User: The target is phosphotriesterase-related protein from Bilateria.

Target sequence: MIDFEKKVIEATTLVQSELGCPVSFHPGRNPESPFEIIRIFQEAGGDVSKVAMSHLDRTIFDEGQLTEFAELGCYCEFDLFGIECSYYQLNEAIDMPSDAQRIQSIWQLVDGNFEDRILLSHDIHTKHRLTKFGGHGYTYIFDNVVPKMSNRGLSSSIVKKFLVDNPKAWLTFK

Starting minibinder: SRTDVYLFDSDANRLDATTNEELDASSYIDTLKLSPSENAKMIVVEFYEDDNGDDAARAILVIDTGDGIYLLIVARYSNS

A model of the two together, with the target as the first chain:
């Protein structure tokens, strides 16, 4: 993390602390960047429980590292379902995971009791720009991802947390 | 390093800025879901490389003034 990026995070933290508002970080491709972002944010006095870390399915691939990240207490967003093509991955050392691998990572977090911190947010459903997948991003989640989650033992109440309850909790502030 | 500040309305119309540089806010409106049904205030921070390969960051703040929803964008660029 270079010095000006640290200053941006610190300034964001000041505003978040004053407003009590949610904040979303869109990290680069380095798997260490989400950890460093949270460290700087928390050290500057930010409320980690109001943070959503986007793009984790293309950023943190190691199961142990993903669990360590979730232990920091922010929301973990999986937002690239249906995208397995390596040209999207900008880090040539790492392939994009399959949807099955993404669900396995989510199952690991659920097994660790992080289910209240997982997002498959509305932003994925409504902002899916990849028209080559049929232009129905939320349809893809309901038609393909939800059945695969059910087949792997993720109950409908847990899936509702990812899609409804957790986004509501994250976006609500006082 | 340089810092540019921009203010937009929810239709991506530029209302004011500290620079004459143009910034297309329409993609941020689409990304941030500034519809009435998603009336939450939030901060989005993006880390990226600019066209010259230099590190850059953007902070996007959704502001609800009671009269409307506005987008404040602060862009900062590293000196290479």
């Amino acid at each position: 993390m270079i010095d000006f990026e640290k200053k941006v995070i610190e300034a964001t933290t000041l505003v978040q602390s004053e407003l009590g508002c949610p904040v979303s970080f869109h990290p680069g491709r380095n798997p260490e960047s989400p950890f460093e972002i949270i460290r700087i944010f928390q050290e500057a006095g930010g409320d980690v429980s109001k943070v959503a870390m986007s793009h984790l399915d293309r950023t943190i691939f190691d199961e142990g590292q993903l669990t360590e990240f979730a232990e920091l207490g922010c929301y973990c967003e999986f937002d690239l379902f249906g995208i397995e093509c390596s040209y999207y991955q900008l880090n040539e050392a790492i392939d994009m995971p399959s949807d099955a691998q993404r669900i396995q990572s989510i199952w690991q977090l659920v097994d660790g009791n992080f289910e209240d911190r997982i997002l498959l947010s509305h932003d994925i459903h409504t902002k899916h720009r990849l028209t080559k997948f049929g232009g129905h991003g939320y349809t893809y989640i309901f038609d393909n991802v939800v059945p695969k989650m059910s087949n792997r033992g993720l109950s409908s109440s847990i899936v509702k947390k990812f899609l409804v309850d957790n986004p509501k909790a994250w976006l609500t502030f006082k | 390093s340089r810092t540019d500040v921009y203010l937009f309305d929810s239709d991506a119309n530029r209302l004011d800025a500290t620079t004459n540089e143009e910034l297309d806010a329409s993609s941020y409106i689409d990304t941030l879901k500034l519809s009435p049904s998603e009336n939450a205030k939030m901060i989005v921070v993006e880390f990226y490389e600019d066209d010259n390969g230099d590190d850059a960051a953007r902070a996007i703040l959704v502001i609800d003034t009671g009269d409307g929803i506005y987008l404040l964008i602060v862009a900062r660029y590293s000196n290479s």

Reply: All structures and binding effects here are computed, not measured, so read them as predictions.

User: What do Leu34→Gln, Lys41→Met and Ile43→Leu do to the binder?

Reply: Together they are predicted to strengthen binding greatly, making this candidate the current lead. Gln34, on the first helix, gains contact with target Pro167. On the third strand, Met41 keeps lysine's contact with target Phe173 and adds Leu19 and Cys21, a nonpolar patch that plausibly suits methionine better. Leu43 retains isoleucine's contacts, including backbone hydrogen bonds to target Pro22 and Ser24. The binder also shifts, and no single substitution can take the credit.

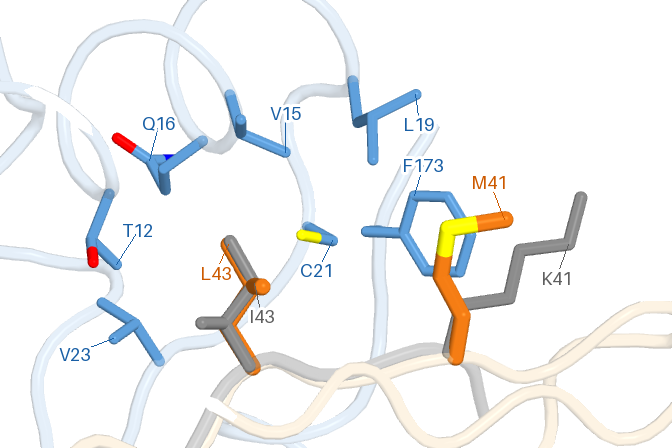
Ile43→Leu and Lys41→Met, with old side chains gray, new ones orange, and target residues including Thr12, Leu19, Cys21 and Phe173 blue. Only one of the repeated predictions is pictured each time, with dashes for its possible hydrogen bonds; the text follows the consensus of the predictions, so the two can differ.

User: What about Ser35→His with Phe47→Tyr?

Reply: This pair is predicted to weaken binding sharply and is dropped. In the current lead, loop residue Ser35 hydrogen-bonds to the backbone of target Leu171, while strand residue Phe47 lies against target Glu5, Ile9, Pro27 and Ile37. Histidine might disrupt that bond, or tyrosine might bury a hydroxyl, but the candidate cannot be placed reliably enough to tell.

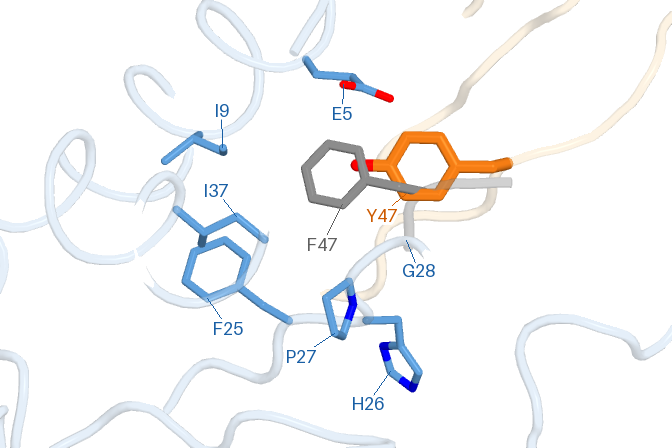
Phe47→Tyr beside target Glu5, Ile9, Pro27 and Ile37.

User: How does Met42→Trp fare?

Reply: It is predicted to weaken binding greatly, so methionine stays. Met42, on the third strand, touches target Pro22; tryptophan also reaches Trp170 and Leu171. However, binder Thr31 and Ser35 lose their packing against those same two residues, suggesting that the large ring displaces useful neighbors.

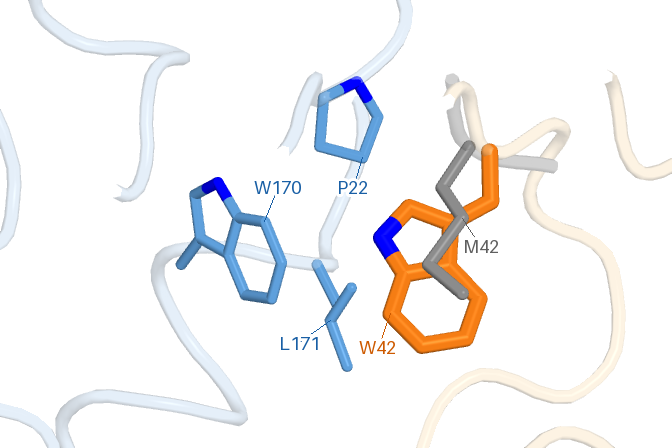
Met42→Trp with target Pro22, Trp170 and Leu171.

User: And Met41→Ser?

Reply: Much weaker binding is predicted, and the current lead stands. Serine is probably too short and polar to cover target Leu19, Cys21 and Phe173 as methionine does, though no dependable bound arrangement emerges to confirm this.

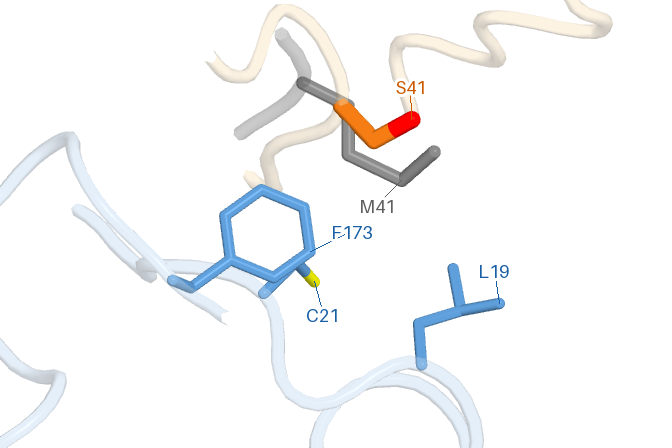
Met41→Ser near target Leu19, Cys21 and Phe173.

User: What happens with Asp24→Tyr?

Reply: This substitution is predicted to strengthen binding and joins the current lead. The loop aspartate only grazes target Ile124, whereas tyrosine rests against target Lys127 and Leu130. Its ring likely offers a better surface for leucine and the hydrocarbon part of lysine. Elsewhere, binder Glu46 gains a hydrogen bond to target His26.

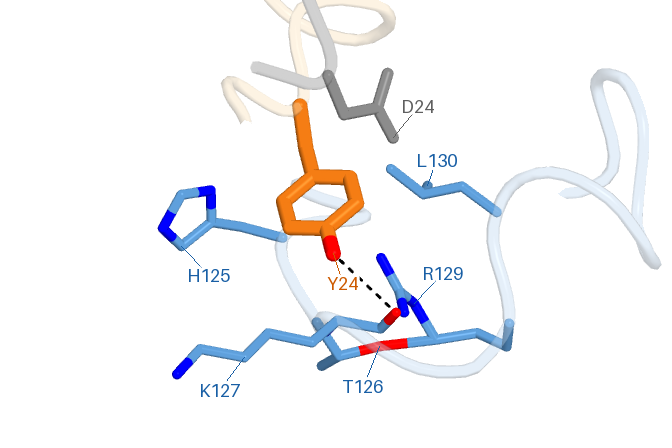
Asp24→Tyr alongside target His125, Lys127 and Leu130.

User: What about Asp30→Glu and Ser37→Asp together?

Reply: They are predicted to strengthen binding, and both carry forward. On the helix, Glu30 gives up aspartate's hydrogen bond to target His122. In the loop, where Ser37 has no lasting contact, Asp37 meets target Thr172 and Lys174 and hydrogen-bonds to the backbone of Phe173 and Lys174. Carboxylates accept such bonds well, so this anchoring may explain the gain, although the pair does not isolate it.

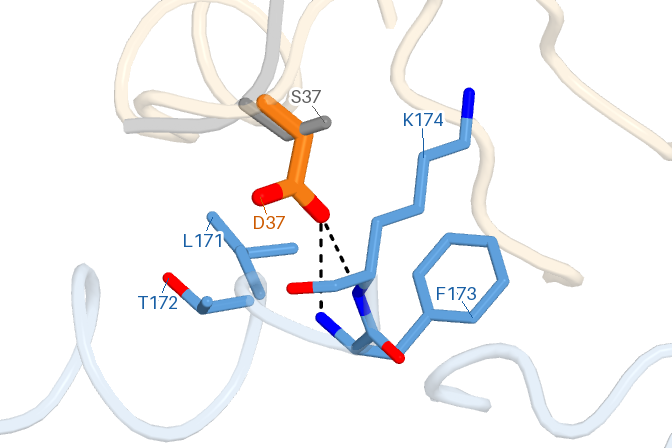
Ser37→Asp beside target Leu171, Thr172, Phe173 and Lys174.

User: How about Ser35→Met, Asp37→Leu and Met41→Trp?

Reply: The combination is predicted to weaken binding substantially and is set aside. Met35 and Leu37 both touch target Leu171, but neither preserves the old side chain's hydrogen bonding to the target backbone. Trp41 keeps target Cys21 and Phe173 and regains Leu19. The new nonpolar contacts may not repay the lost bonds, though tryptophan's bulk could also matter.

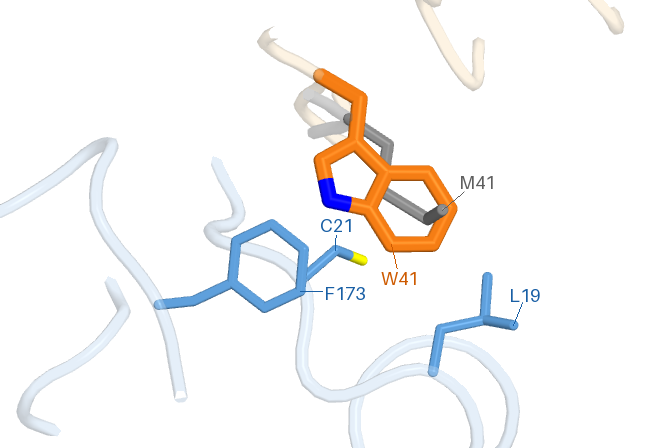
Met41→Trp with target Leu19, Cys21 and Phe173.

User: What do Asp37→Ser and Phe47→Trp do?

Reply: Predicted binding weakens greatly, so neither is kept. Ser37 still bonds to the backbone of target Phe173 but loses Thr172 and Lys174. Trp47 adds packing with target Phe25, His26 and Pro27 while leaving Val8. A looser loop, an oversized ring or both could be responsible.

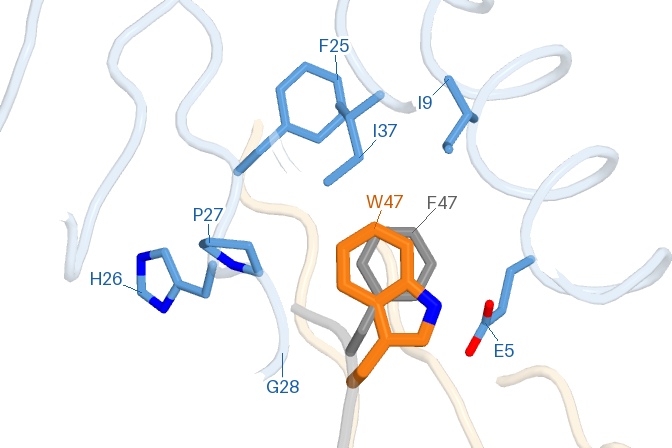
Phe47→Trp among target Ile9, Phe25, His26, Pro27 and Ile37.

User: And Asp37→Pro alone?

Reply: It is predicted to weaken binding severely, and aspartate remains. Proline merely brushes target Leu171, with none of aspartate's hydrogen bonds. The binder shifts, and its Ser35 also releases target Leu171. This suggests that Asp37 secures the loop, although proline's rigid backbone may do additional harm.

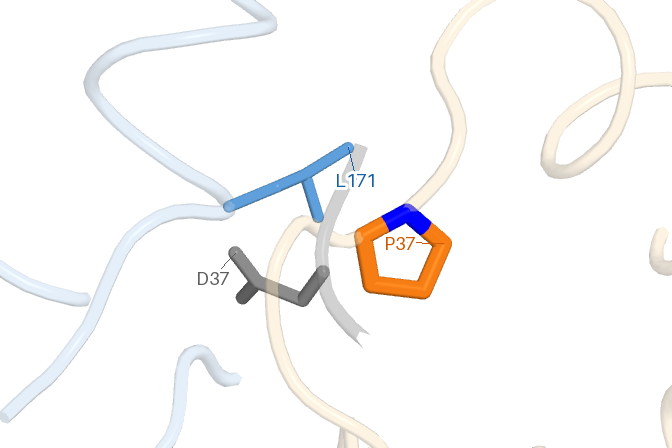
Asp37→Pro near target Leu171, with the old binder overlaid on the new pose.

User: What about Asp37→Leu with Ala40→Met?

Reply: A large weakening is predicted, leaving the current lead unchanged. Leu37 trades aspartate's hydrogen bonds for contact with target Leu171. In the same loop, Met40 reaches target Leu171 and Thr172, whereas alanine only skims Lys174. The binder moves and loses the hydrogen bond from its Ser35, so nonpolar bulk seems a poor replacement for polar anchoring here.

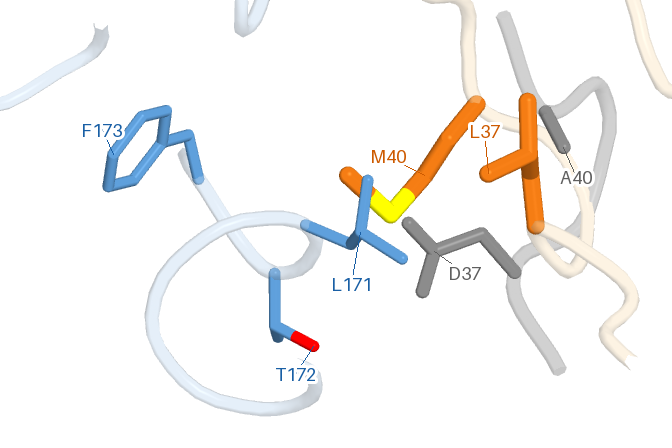
Asp37→Leu and Ala40→Met by target Leu171, Thr172 and Phe173, with the old binder superimposed on the new pose.

User: How does Glu38→Ser compare?

Reply: Predicted binding is essentially unchanged, and the current lead keeps Glu38. Its backbone hydrogen-bonds to target Lys174, while serine makes no persistent contact. That bond apparently contributes little.

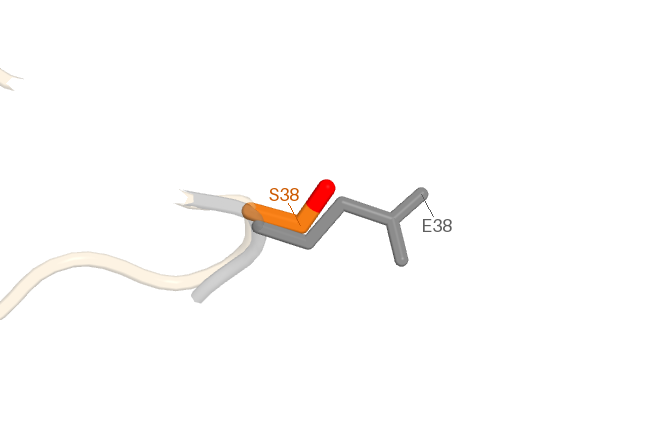
Glu38→Ser, with no target residue near enough to draw.

User: What happens with Gln34→Leu and Met41→Pro?

Reply: They are predicted to weaken binding greatly and are discarded. Leu34 loses glutamine's faint contacts around target Pro167. Pro41 still touches target Cys21 and Phe173, but the binder shifts, and its Tyr24 and Thr31 part from target Lys127 and Trp170, respectively. Proline may distort the strand, though its effect is not isolated.

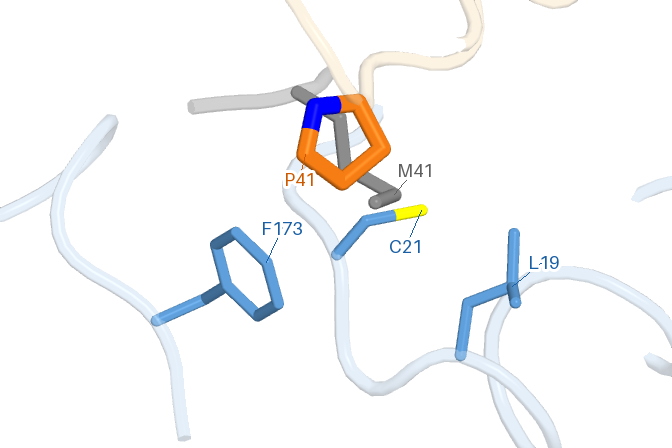
Met41→Pro beside target Leu19, Cys21 and Phe173.

User: And Val45→Met?

Reply: This is predicted to weaken binding, so valine stays. Both strand residues contact target Thr12 and Phe25 and form backbone hydrogen bonds with Ser24 and His26. Methionine also reaches target Val8, which binder Phe47 loses. The contacts offer no clear explanation; compact, branched valine may simply suit the strand better.

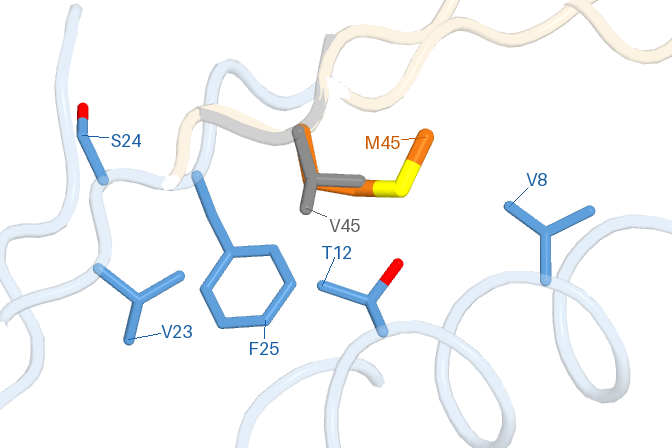
Val45→Met with target Val8, Thr12, Ser24 and Phe25.

User: What does Leu43→Ile do?

Reply: It leaves predicted binding about the same, and Leu43 is retained. Isoleucine preserves the backbone pairing and contacts with target Thr12 and Val23, adding Val15, Gln16 and Cys21, while some packing disappears elsewhere. Either branched nonpolar side chain appears to fit.

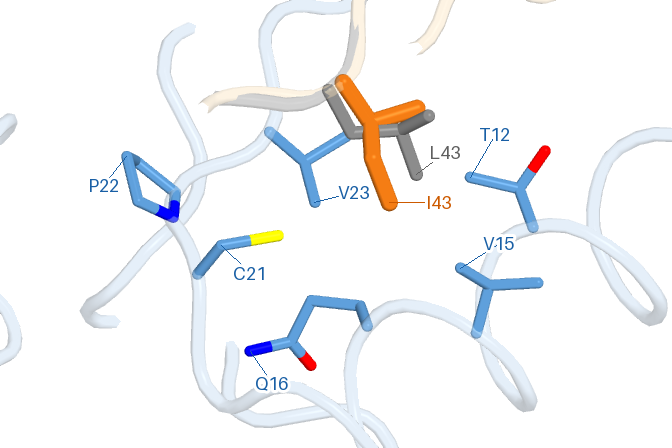
Leu43→Ile among target Thr12, Val15, Gln16, Cys21 and Val23.

User: How about Ser35→Asp, Pro36→Ser and Asp37→Leu?

Reply: These are predicted to weaken binding sharply, and none is adopted. The binder shifts, with Asp35 forming a salt bridge to target Arg129 in place of serine's bond to Leu171. Ser36 loses proline's contacts with target Lys168 and Thr172, and Leu37 holds none of aspartate's partners. The new charge pair apparently cannot make up for releasing this target segment.

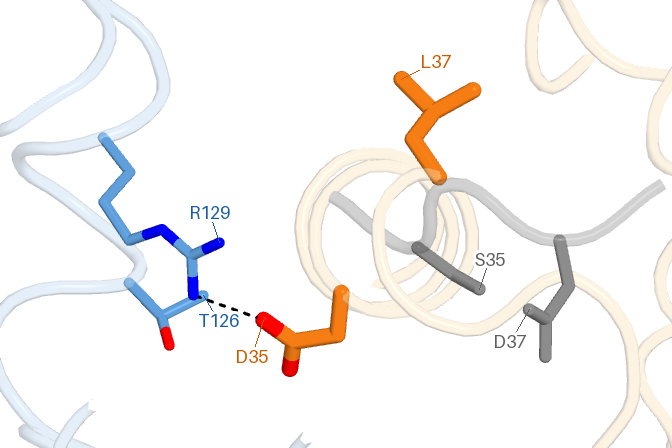
Asp37→Leu and Ser35→Asp with target Thr126 and Arg129, the old binder overlaid on the new pose.

User: Which candidate is best overall?

Reply: The current lead, carrying Asp24→Tyr, Asp30→Glu, Leu34→Gln, Ser37→Asp, Lys41→Met and Ile43→Leu. It is predicted to bind much more strongly than the starting design, and its interface is modeled with confidence.

Final sequence: SRTDVYLFDSDANRLDATTNEELYASSYIETLKQSPDENAMMLVVEFYEDDNGDDAARAILVIDTGDGIYLLIVARYSNS

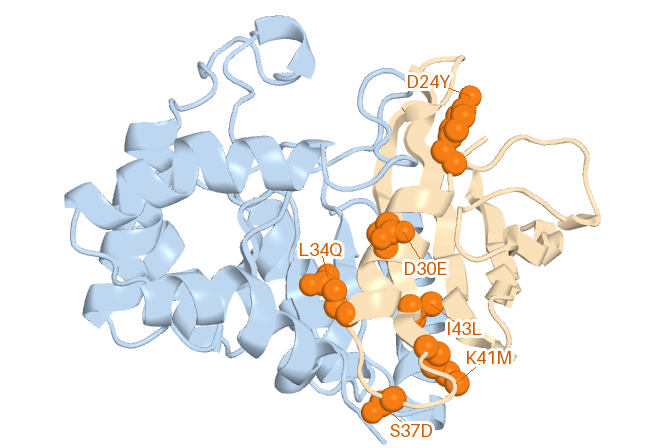
The whole final complex, with the target pale blue, the binder pale orange and side chains that differ from the start as orange spheres.

User: What does this target want from a binder?

Reply: The predictions favor a binder strand that pairs its backbone with target Pro22, Ser24 and His26 and carries well-fitted nonpolar side chains. That means methionine at 41 against target Cys21 and Phe173, methionine at 42, leucine or isoleucine at 43, valine at 45, and phenylalanine at 47 against target Ile9 and Ile37.

They also favor a loop that grips the target backbone from Leu171 to Lys174 through short polar side chains, binder Ser35 and Asp37, with Pro36 packing between them. Binder Tyr24 adds an aromatic contact at target Lys127, while binder position 38 tolerates serine.

The predictions disfavor binder proline at 37, serine at 41, tryptophan at 42 and methionine at 45. Leucine at 37, proline or tryptophan at 41, and the replacements tried for Ser35 and Phe47 also look risky, though these appear only in combinations. Added bulk tends to lower predicted binding when it costs existing hydrogen bonds or a neighbor's packing.